# Reading a nanobody interface, one edit at a time

Consider an arginine on a helix of our target, a bacterial TNase-like domain-containing protein. It lay against a CDR2 side chain of the starting nanobody while also hydrogen-bonding to the nanobody's backbone. Around it spread the interface we will follow through a ranked series of variants. Every structure and outcome here came from computation, and none from measurement.

The target sequence: MKAFVYKAKIVRVVDGDTVDCDLDLGFSTILKKKRIRLSGINAPESRTRNLEEKKLGLAAKARLGVLCGDEVILDSEGVGKFGRILGVLYTLDGENINEKLVAEGHARHYDGGKRTGW

The starting binder: QVQLVESGGGLVQPGGSLRLSCAASGFSFEEEEDLIMGWFRQAPGQGLEAVAAIVVGSGSAYYADSVKGRFTISRDNSKNTLYLQMNSLRAEDTAVYYCAADLGGEKGGGRPYQYWGQGTLVTVSS

Computed backbone of the complex, before any changes:
């Protein structure tokens, strides 16, 4: 049995690699509006003056919204940069959303190194 | 004041087609550069499911796997209206369908799909 796995209700899709969620910890306890950074991937920015990157970022954001729907499963890796949870999102059917975004061309694998352009 | 009003729901036989509309007011499809709109559905006793989304500016559309190839999301900017064309309908498509808008940016107030319609019922039954 895996620890640190939570049902998460999507509050906001921020961009193609970031969502805000309410996390169900069980025991009638909800962590509200926690920002989740999708671990191991990077998506184009949807809020940029670079119009080509913005187009790609809005596409990734829209796709993540459809993949997530209302609820997802968060496999948490812990808290990374201040205030953000790092993790992998799964559909309720068990599909890995992080990897699906990469496979569809909406994100690239990323391990914290230098960011390349879009 | 933002409002979304769905219409076009009803009773239809399996294999049939139905077109849903969502009339938007309080904002303009043409003026909102970050606008994403979507359709969600909720079957009786089930959770909410995302069906489709469209980036209104570019027209790029995305679909849940369960409806891909059967449903088409589109919009008409001059009528400020979102559509969902549903073909090859199945019993499992029975649900209340909701239109939703994500205005993004400052107008979105930081909340995704900030605005929701009241829903329109689609029943697929013999």
């Amino acid at each position: 049995m895996k620890a640190f796995v939570y049902k998460a209700k999507i509050v906001r899709v921020v961009d193609g690699d970031t969502v805000d969620c309410d996390l169900d910890l069980g025991f009638s306890t909800i962590l509200k509006k926690k920002r989740i950074r999708l671990s191991g991937i990077n998506a184009p920015e949807s809020r940029t003056r670079n119009l080509e990157e913005k187009k790609l970022g809005l596409a990734a954001k829209a796709r993540l919204g459809v993949l997530c729907g209302d609820e997802v499963i968060l496999d948490s890796e812990g808290v990374g940069k201040f205030g953000r949870i790092l993790g992998v999102l799964y559909t309720l059917d068990g599909e890995n959303i992080n990897e699906k975004l990469v496979a569809e061309g909406h994100a690239r694998h990323y391990d914290g190194g230098k960011r390349t352009g879009w | 004041q933002v409002q979304l009003v769905e219409s076009g729901g009803g009773l239809v036989q399996p294999g049939g087609s139905l077109r849903l509309s969502c009339a938007a007011s309080g904002f303009s499809f043409e003026e909102e550069e970050d606008l994403i709109m979507g359709w969600f559905r909720q079957a009786p006793g089930q959770g909410l499911e995302a069906v489709a989304a469209i980036v209104v500016g570019s027209g790029s559309a995305y679909y849940a796997d369960s409806v891909k190839g059967r449903f088409t999301i589109s919009r008409d900017n001059s009528k400020n209206t979102l559509y969902l064309q549903m073909n090859s309908l199945r019993a499992e498509d029975t649900a209340v369908y909701y239109c939703a808008a994500d205005l993004g940016g400052e107008k979105g107030g930081g909340r995704p799909y900030q605005y929701w319609g009241q829903g329109t019922l689609v029943t697929v039954s013999s």

Numbering is sequential along each chain, with no antibody scheme applied. Our arginine was target R63, in a helical stretch that included K54, L58, K61, A62 and V66. The binder's CDR1, CDR2 and framework covered this stretch, while CDR3 reached both K61 and a target strand bearing V11 and R12. Each trial edited the best binder so far, which we will call the parent sequence.

## Trial 1: Y to M at position 62

Changing Y to M at position 62, in CDR2, improved predicted binding. The tyrosine had rested against target A59, A62, R63 and H106. Methionine kept those neighbours and added V66, perhaps because a flexible nonpolar chain followed the helix better than a rigid ring.

Elsewhere, binder S58 met target K55, and binder E106 gained salt bridges to target R12 and R35, so the benefit may not have been purely local. M62 was carried forward.

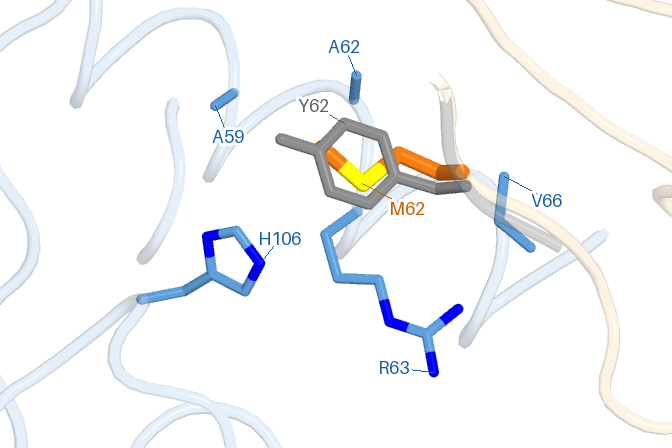
Y to M at position 62, with the old side chain gray, the new one orange, and target A59, A62, R63, V66 and H106 blue. Dashes in these pictures mark polar contacts in a single prediction; the description keeps to bonds found in a majority of the models.

## Trial 2: G to P at position 105

With G to P at position 105, in CDR3, the design ranked far lower than the parent sequence. Glycine had only grazed target R12, and the variant could not be placed reliably. So faint a contact explains little, but proline restricts the backbone and may have distorted the loop. Glycine stayed.

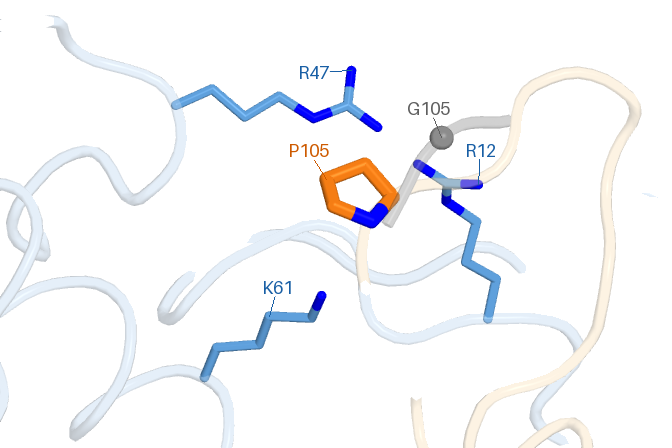
G to P at position 105, shown with target R12, R47 and K61.

## Trial 3: M to I at position 62

Back in CDR2, M to I at position 62 was predicted to be strongly deleterious. Methionine had spanned target A59, A62, R63, V66 and H106, whereas isoleucine yielded no dependable model of the complex. Notice that both are hydrophobic. Isoleucine, however, branches next to the backbone, unlike methionine or tyrosine, and that shape may have fitted poorly. M62 remained.

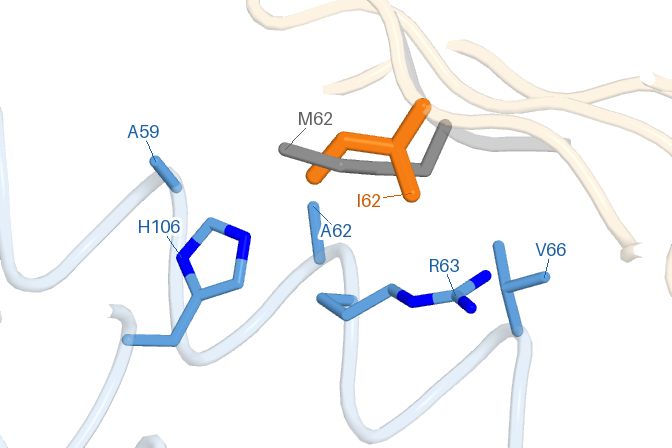
M to I at position 62, beside target A59, A62, R63, V66 and H106.

## Trial 4: E to W at position 33

Predicted binding was greatly reduced by E to W at position 33, in CDR1, and the edit was dropped. Glutamate had formed a salt bridge with target K54. Tryptophan offered bulk without the complementary charge, and the binder's placement became uncertain. Either the lost charge or the added size could have been responsible.

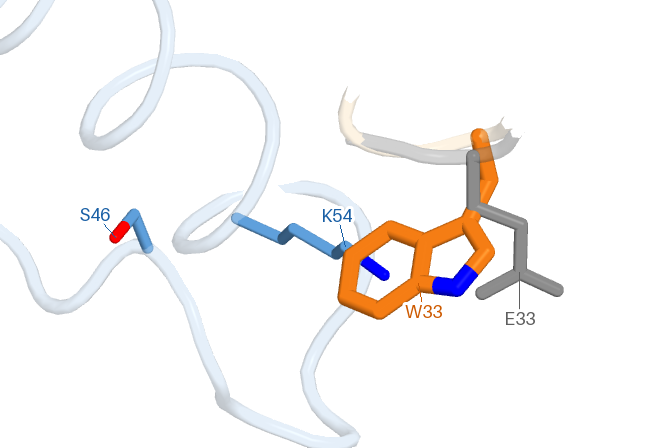
E to W at position 33, with the variant laid onto the parent's pose near target S46 and K54.

## Trial 5: E to A at position 106

The CDR3 edit E to A at position 106 ranked far lower and was set aside. Glutamate had made salt bridges with target R12, R35 and R47, despite the like charge of target D20 nearby. Alanine held no consistent contact, and binder F40 also lost touch with target G69. In this parent sequence, the acid probably helped tether the loop to the arginine cluster.

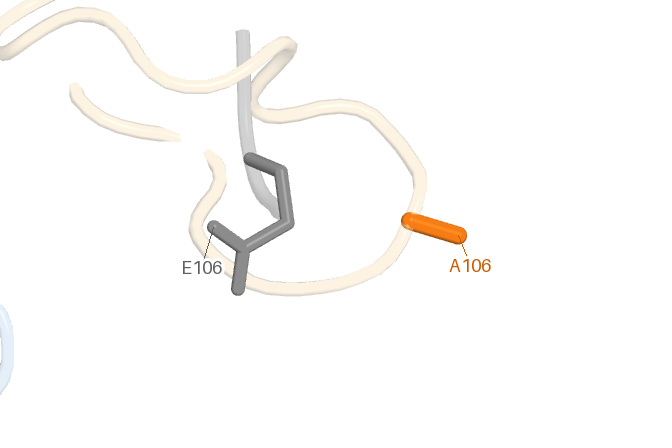
E to A at position 106, with the old binder laid onto the new pose and no target residue near enough to draw.

## Trial 6: S to G at position 58

S to G at position 58, in CDR2, sharply reduced predicted binding. Serine had leaned against target K55, and with glycine no trustworthy arrangement emerged. Removing the side chain may have cost that contact or made the loop too flexible. Serine was retained.

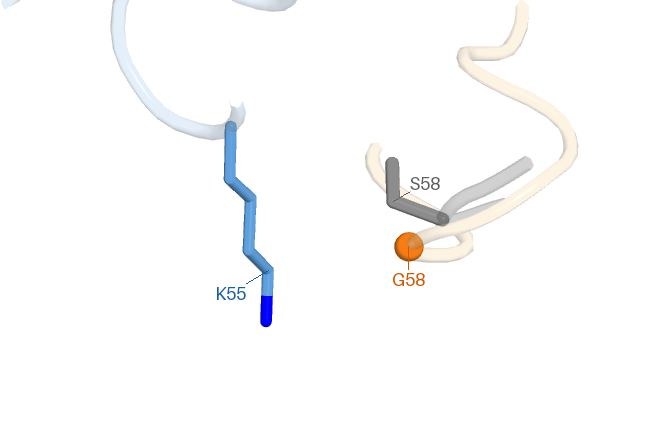
S to G at position 58, next to target K55.

## Trial 7: R to E at position 111

Reversing a CDR3 charge, R to E at position 111, ranked lower and was not kept. Arginine had brushed target I10, V11 and R12, while glutamate brushed only V11.

The larger changes lay elsewhere. Binder P112 gained packing against target V11 and R12, but binder E106 lost its salt bridges to target R12 and R35, and binder F40 left target G69. That pattern suggested an indirect cost from rearranging the loop.

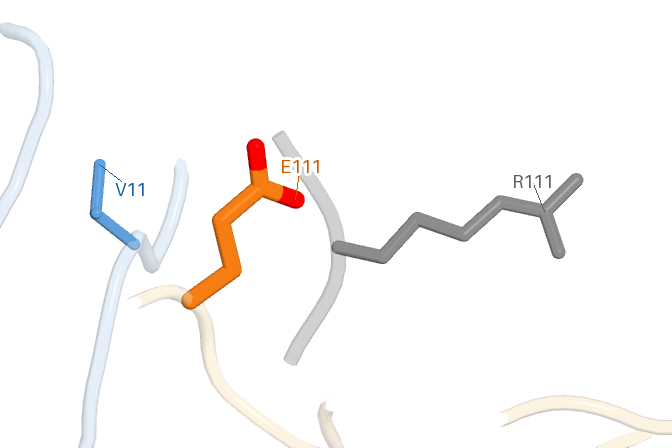
R to E at position 111 near target V11, with the old binder laid onto the new pose.

## Trial 8: I to W at position 36

In CDR1, I to W at position 36 was predicted to be highly deleterious. Isoleucine had sat against target K61 and A62. The variant adopted a different pose, with tryptophan on target V79, F82, G83 and R84. The large ring probably could not fit against the helix, and its new contacts did not compensate. The parent sequence stood.

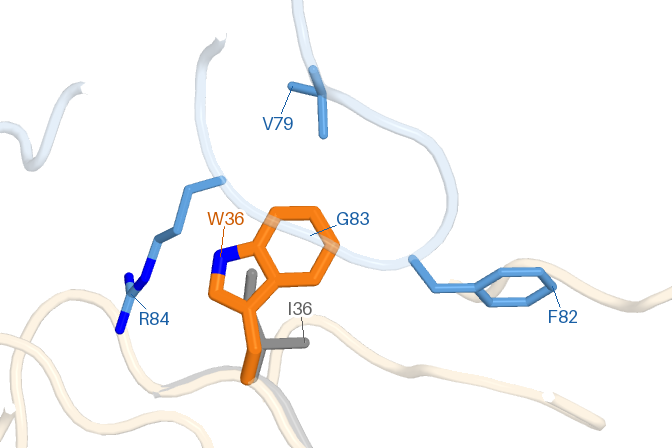
I to W at position 36, with the old binder laid onto the new pose beside target V79, F82, G83 and R84.

## Trial 9: D to W at position 34

The variant carrying D to W at position 34, also in CDR1, ranked far lower. Aspartate had formed a salt bridge with target K54, whereas tryptophan lay against target S46, R47, K54 and L58. The pose shifted, and binder E106 lost its bridges to target R12 and R35. Broader packing apparently could not repay the lost charge pairing, so D34 stayed.

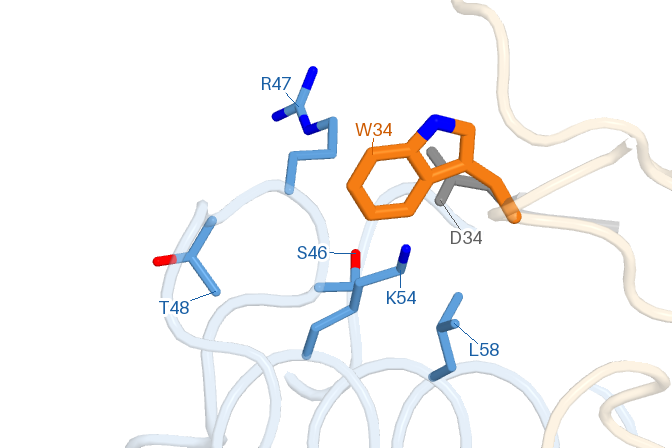
D to W at position 34, among target S46, R47, T48, K54 and L58.

## Trial 10: I to E at position 36

I to E at position 36 greatly reduced predicted binding and was discarded. Isoleucine's contacts with target K61 and A62 gave way to an unresolved pose. You might expect an acid to suit a neighbouring lysine, but much of lysine is a hydrocarbon chain. Together with the tryptophan result, this suggested a snug spot for a medium-sized nonpolar residue.

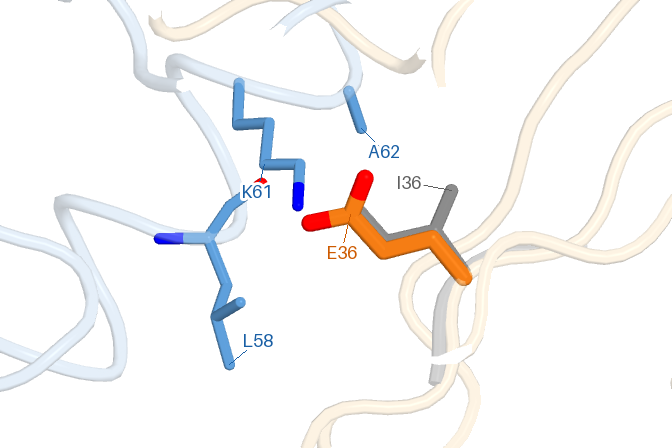
I to E at position 36, with the variant laid onto the parent's pose near target L58, K61 and A62.

## Trial 11: S to D at position 58

Introducing an acid through S to D at position 58 was predicted to be strongly deleterious. Serine's neighbour, target K55, might have offered aspartate a salt bridge, yet no reliable complex was obtained. Proximity to an opposite charge was evidently insufficient, and serine stayed.

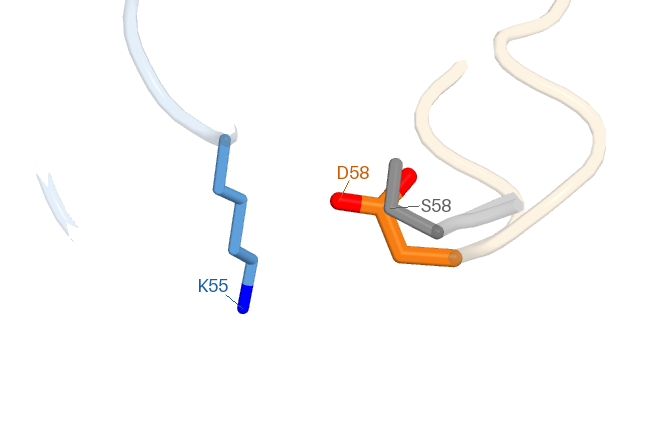
S to D at position 58, shown with target K55.

## Trial 12: E to W at position 106

After E to W at position 106, the design ranked far lower. Glutamate had paired with target R12, R35 and R47, while the tryptophan variant had no well-defined placement. Aromatic rings can stack against arginine, but the losses with both alanine and tryptophan pointed toward a need for charge. E106 remained.

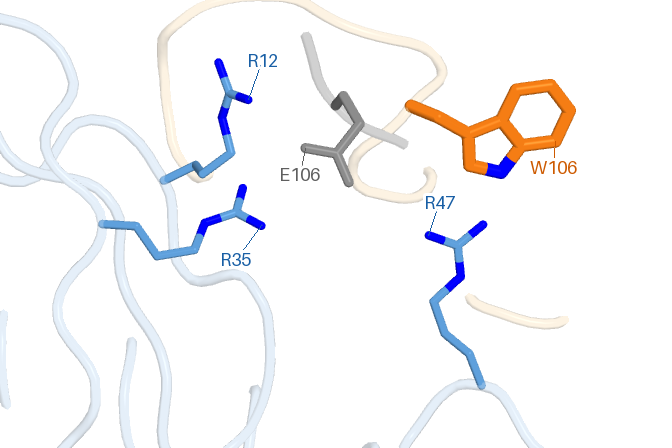
E to W at position 106, alongside target R12, R35 and R47.

## Trial 13: P to F at position 112

P to F at position 112, in CDR3, was predicted to be beneficial. In the parent sequence, proline had rested on target I10. Phenylalanine reached target I10, V13, G65, G69 and D70, and its backbone hydrogen-bonded to that of target V11.

The ring plausibly filled space between strand and helix, where glycines leave room. Replacing proline also supplied a backbone NH, which may have enabled the hydrogen bond. Meanwhile, binder R111 gained a salt bridge to target D70 and packed against the like-charged target K9, while binder F40 lost contact with target G69. F112 joined M62 in the parent sequence.

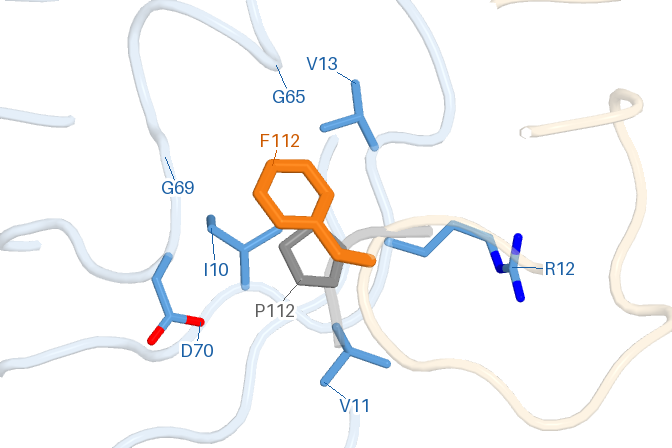
P to F at position 112, with target I10, V11, R12, V13, G65, G69 and D70.

## Trial 14: G to N at position 105

Predicted binding was essentially unchanged by G to N at position 105. In this parent sequence, glycine's backbone hydrogen-bonded to target R12, which asparagine merely skimmed. Asparagine can adopt some of glycine's unusual backbone shapes, which may explain why it was tolerated when proline, in an earlier parent sequence, was not. Glycine was kept.

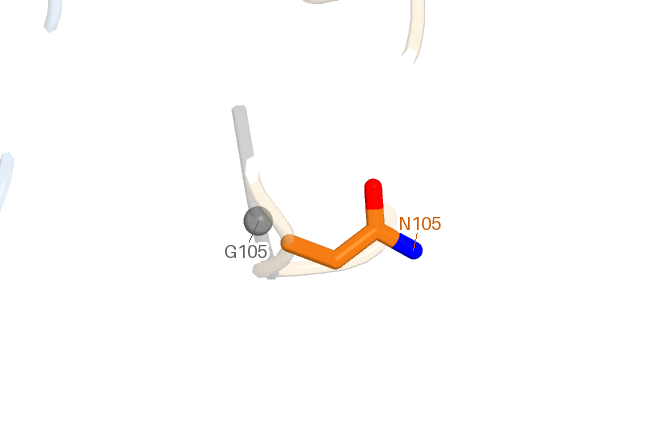
G to N at position 105, with no target residue close enough to be drawn.

## Trial 15: D to I at position 102

The CDR3 edit D to I at position 102 ranked far lower and was not adopted. Aspartate's salt bridge with target K61 became a glancing contact from isoleucine. Binder R111 also lost its interactions with target K9 and D70, although binder D34 gained packing on target L58. The charge pair may therefore have helped position the rest of CDR3.

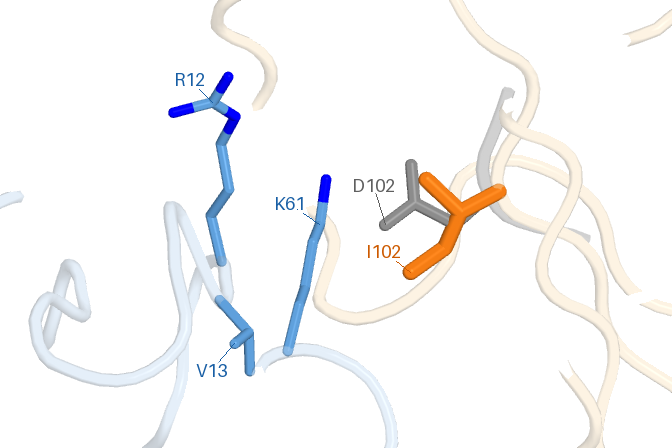
D to I at position 102, near target R12, V13 and K61.

## Trial 16: S to R at position 58

With S to R at position 58, predicted binding was greatly reduced. Serine had touched target K55, and the arginine variant could not be positioned with confidence. Repulsion was possible, but it would not explain the glycine and aspartate results. A need for a small, neutral side chain would fit them all, though the contacts did not establish it. S58 stayed.

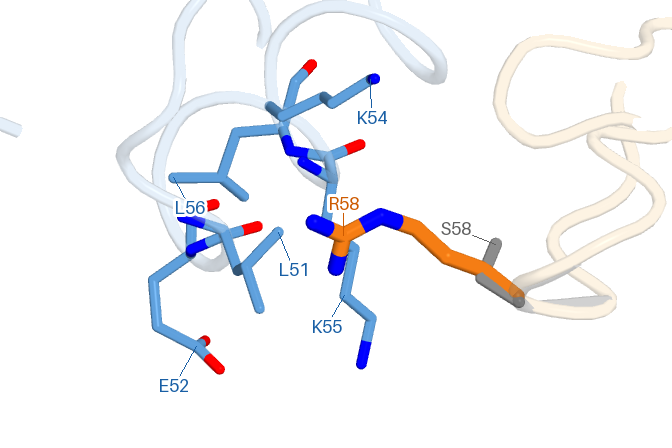
S to R at position 58, with the variant laid onto the parent's pose near target L51, E52, K54, K55 and L56.

## Trial 17: R to N at position 111

R to N at position 111 was predicted to be roughly neutral. Arginine had packed against target K9 and V11, hydrogen-bonded to the backbone of target I10, and formed a salt bridge with target D70. Asparagine only grazed V11. Relief of repulsion from K9 may have offset those losses, but the contacts alone did not explain the tie. The parent sequence kept R111.

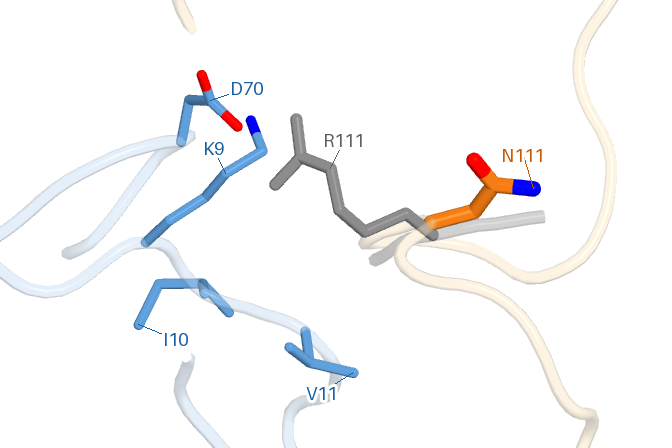
R to N at position 111, shown with target K9, I10, V11 and D70.

## What the predictions favored

The best design combined Y to M at position 62 with P to F at position 112. It ranked far higher than the start, and its interface was predicted with confidence.

Its sequence: QVQLVESGGGLVQPGGSLRLSCAASGFSFEEEEDLIMGWFRQAPGQGLEAVAAIVVGSGSAMYADSVKGRFTISRDNSKNTLYLQMNSLRAEDTAVYYCAADLGGEKGGGRFYQYWGQGTLVTVSS

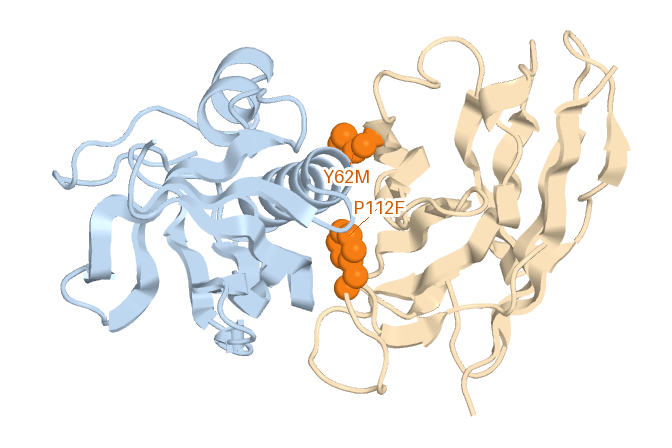
The whole final complex, with the target pale blue, the binder pale orange, and the side chains that differ from the start as orange spheres.

So what did this target want? Along its helix, the predictions favored nonpolar side chains of suitable shape: binder I36 against target K61 and A62, and a flexible binder M62 beside target R63 and V66. Between helix and strand, they favored an aromatic ring at binder position 112, with a backbone free to pair with target V11.

Around that packing, they favored acids at binder positions 33 and 34 for target K54, an acid at 102 for target K61, and a small, neutral serine at 58. Glutamate was also preferred at binder position 106, although it was tested before F112 arrived and its salt bridges were absent from the final model. Binder positions 105 and 111 tolerated asparagine.

The predictions argued against proline at binder position 105, glutamate at 111, isoleucine at 62, and glycine at 58. They also disfavored added bulk or charge at 36 and 58, and every tested exchange of an interface acid for a hydrophobic side chain.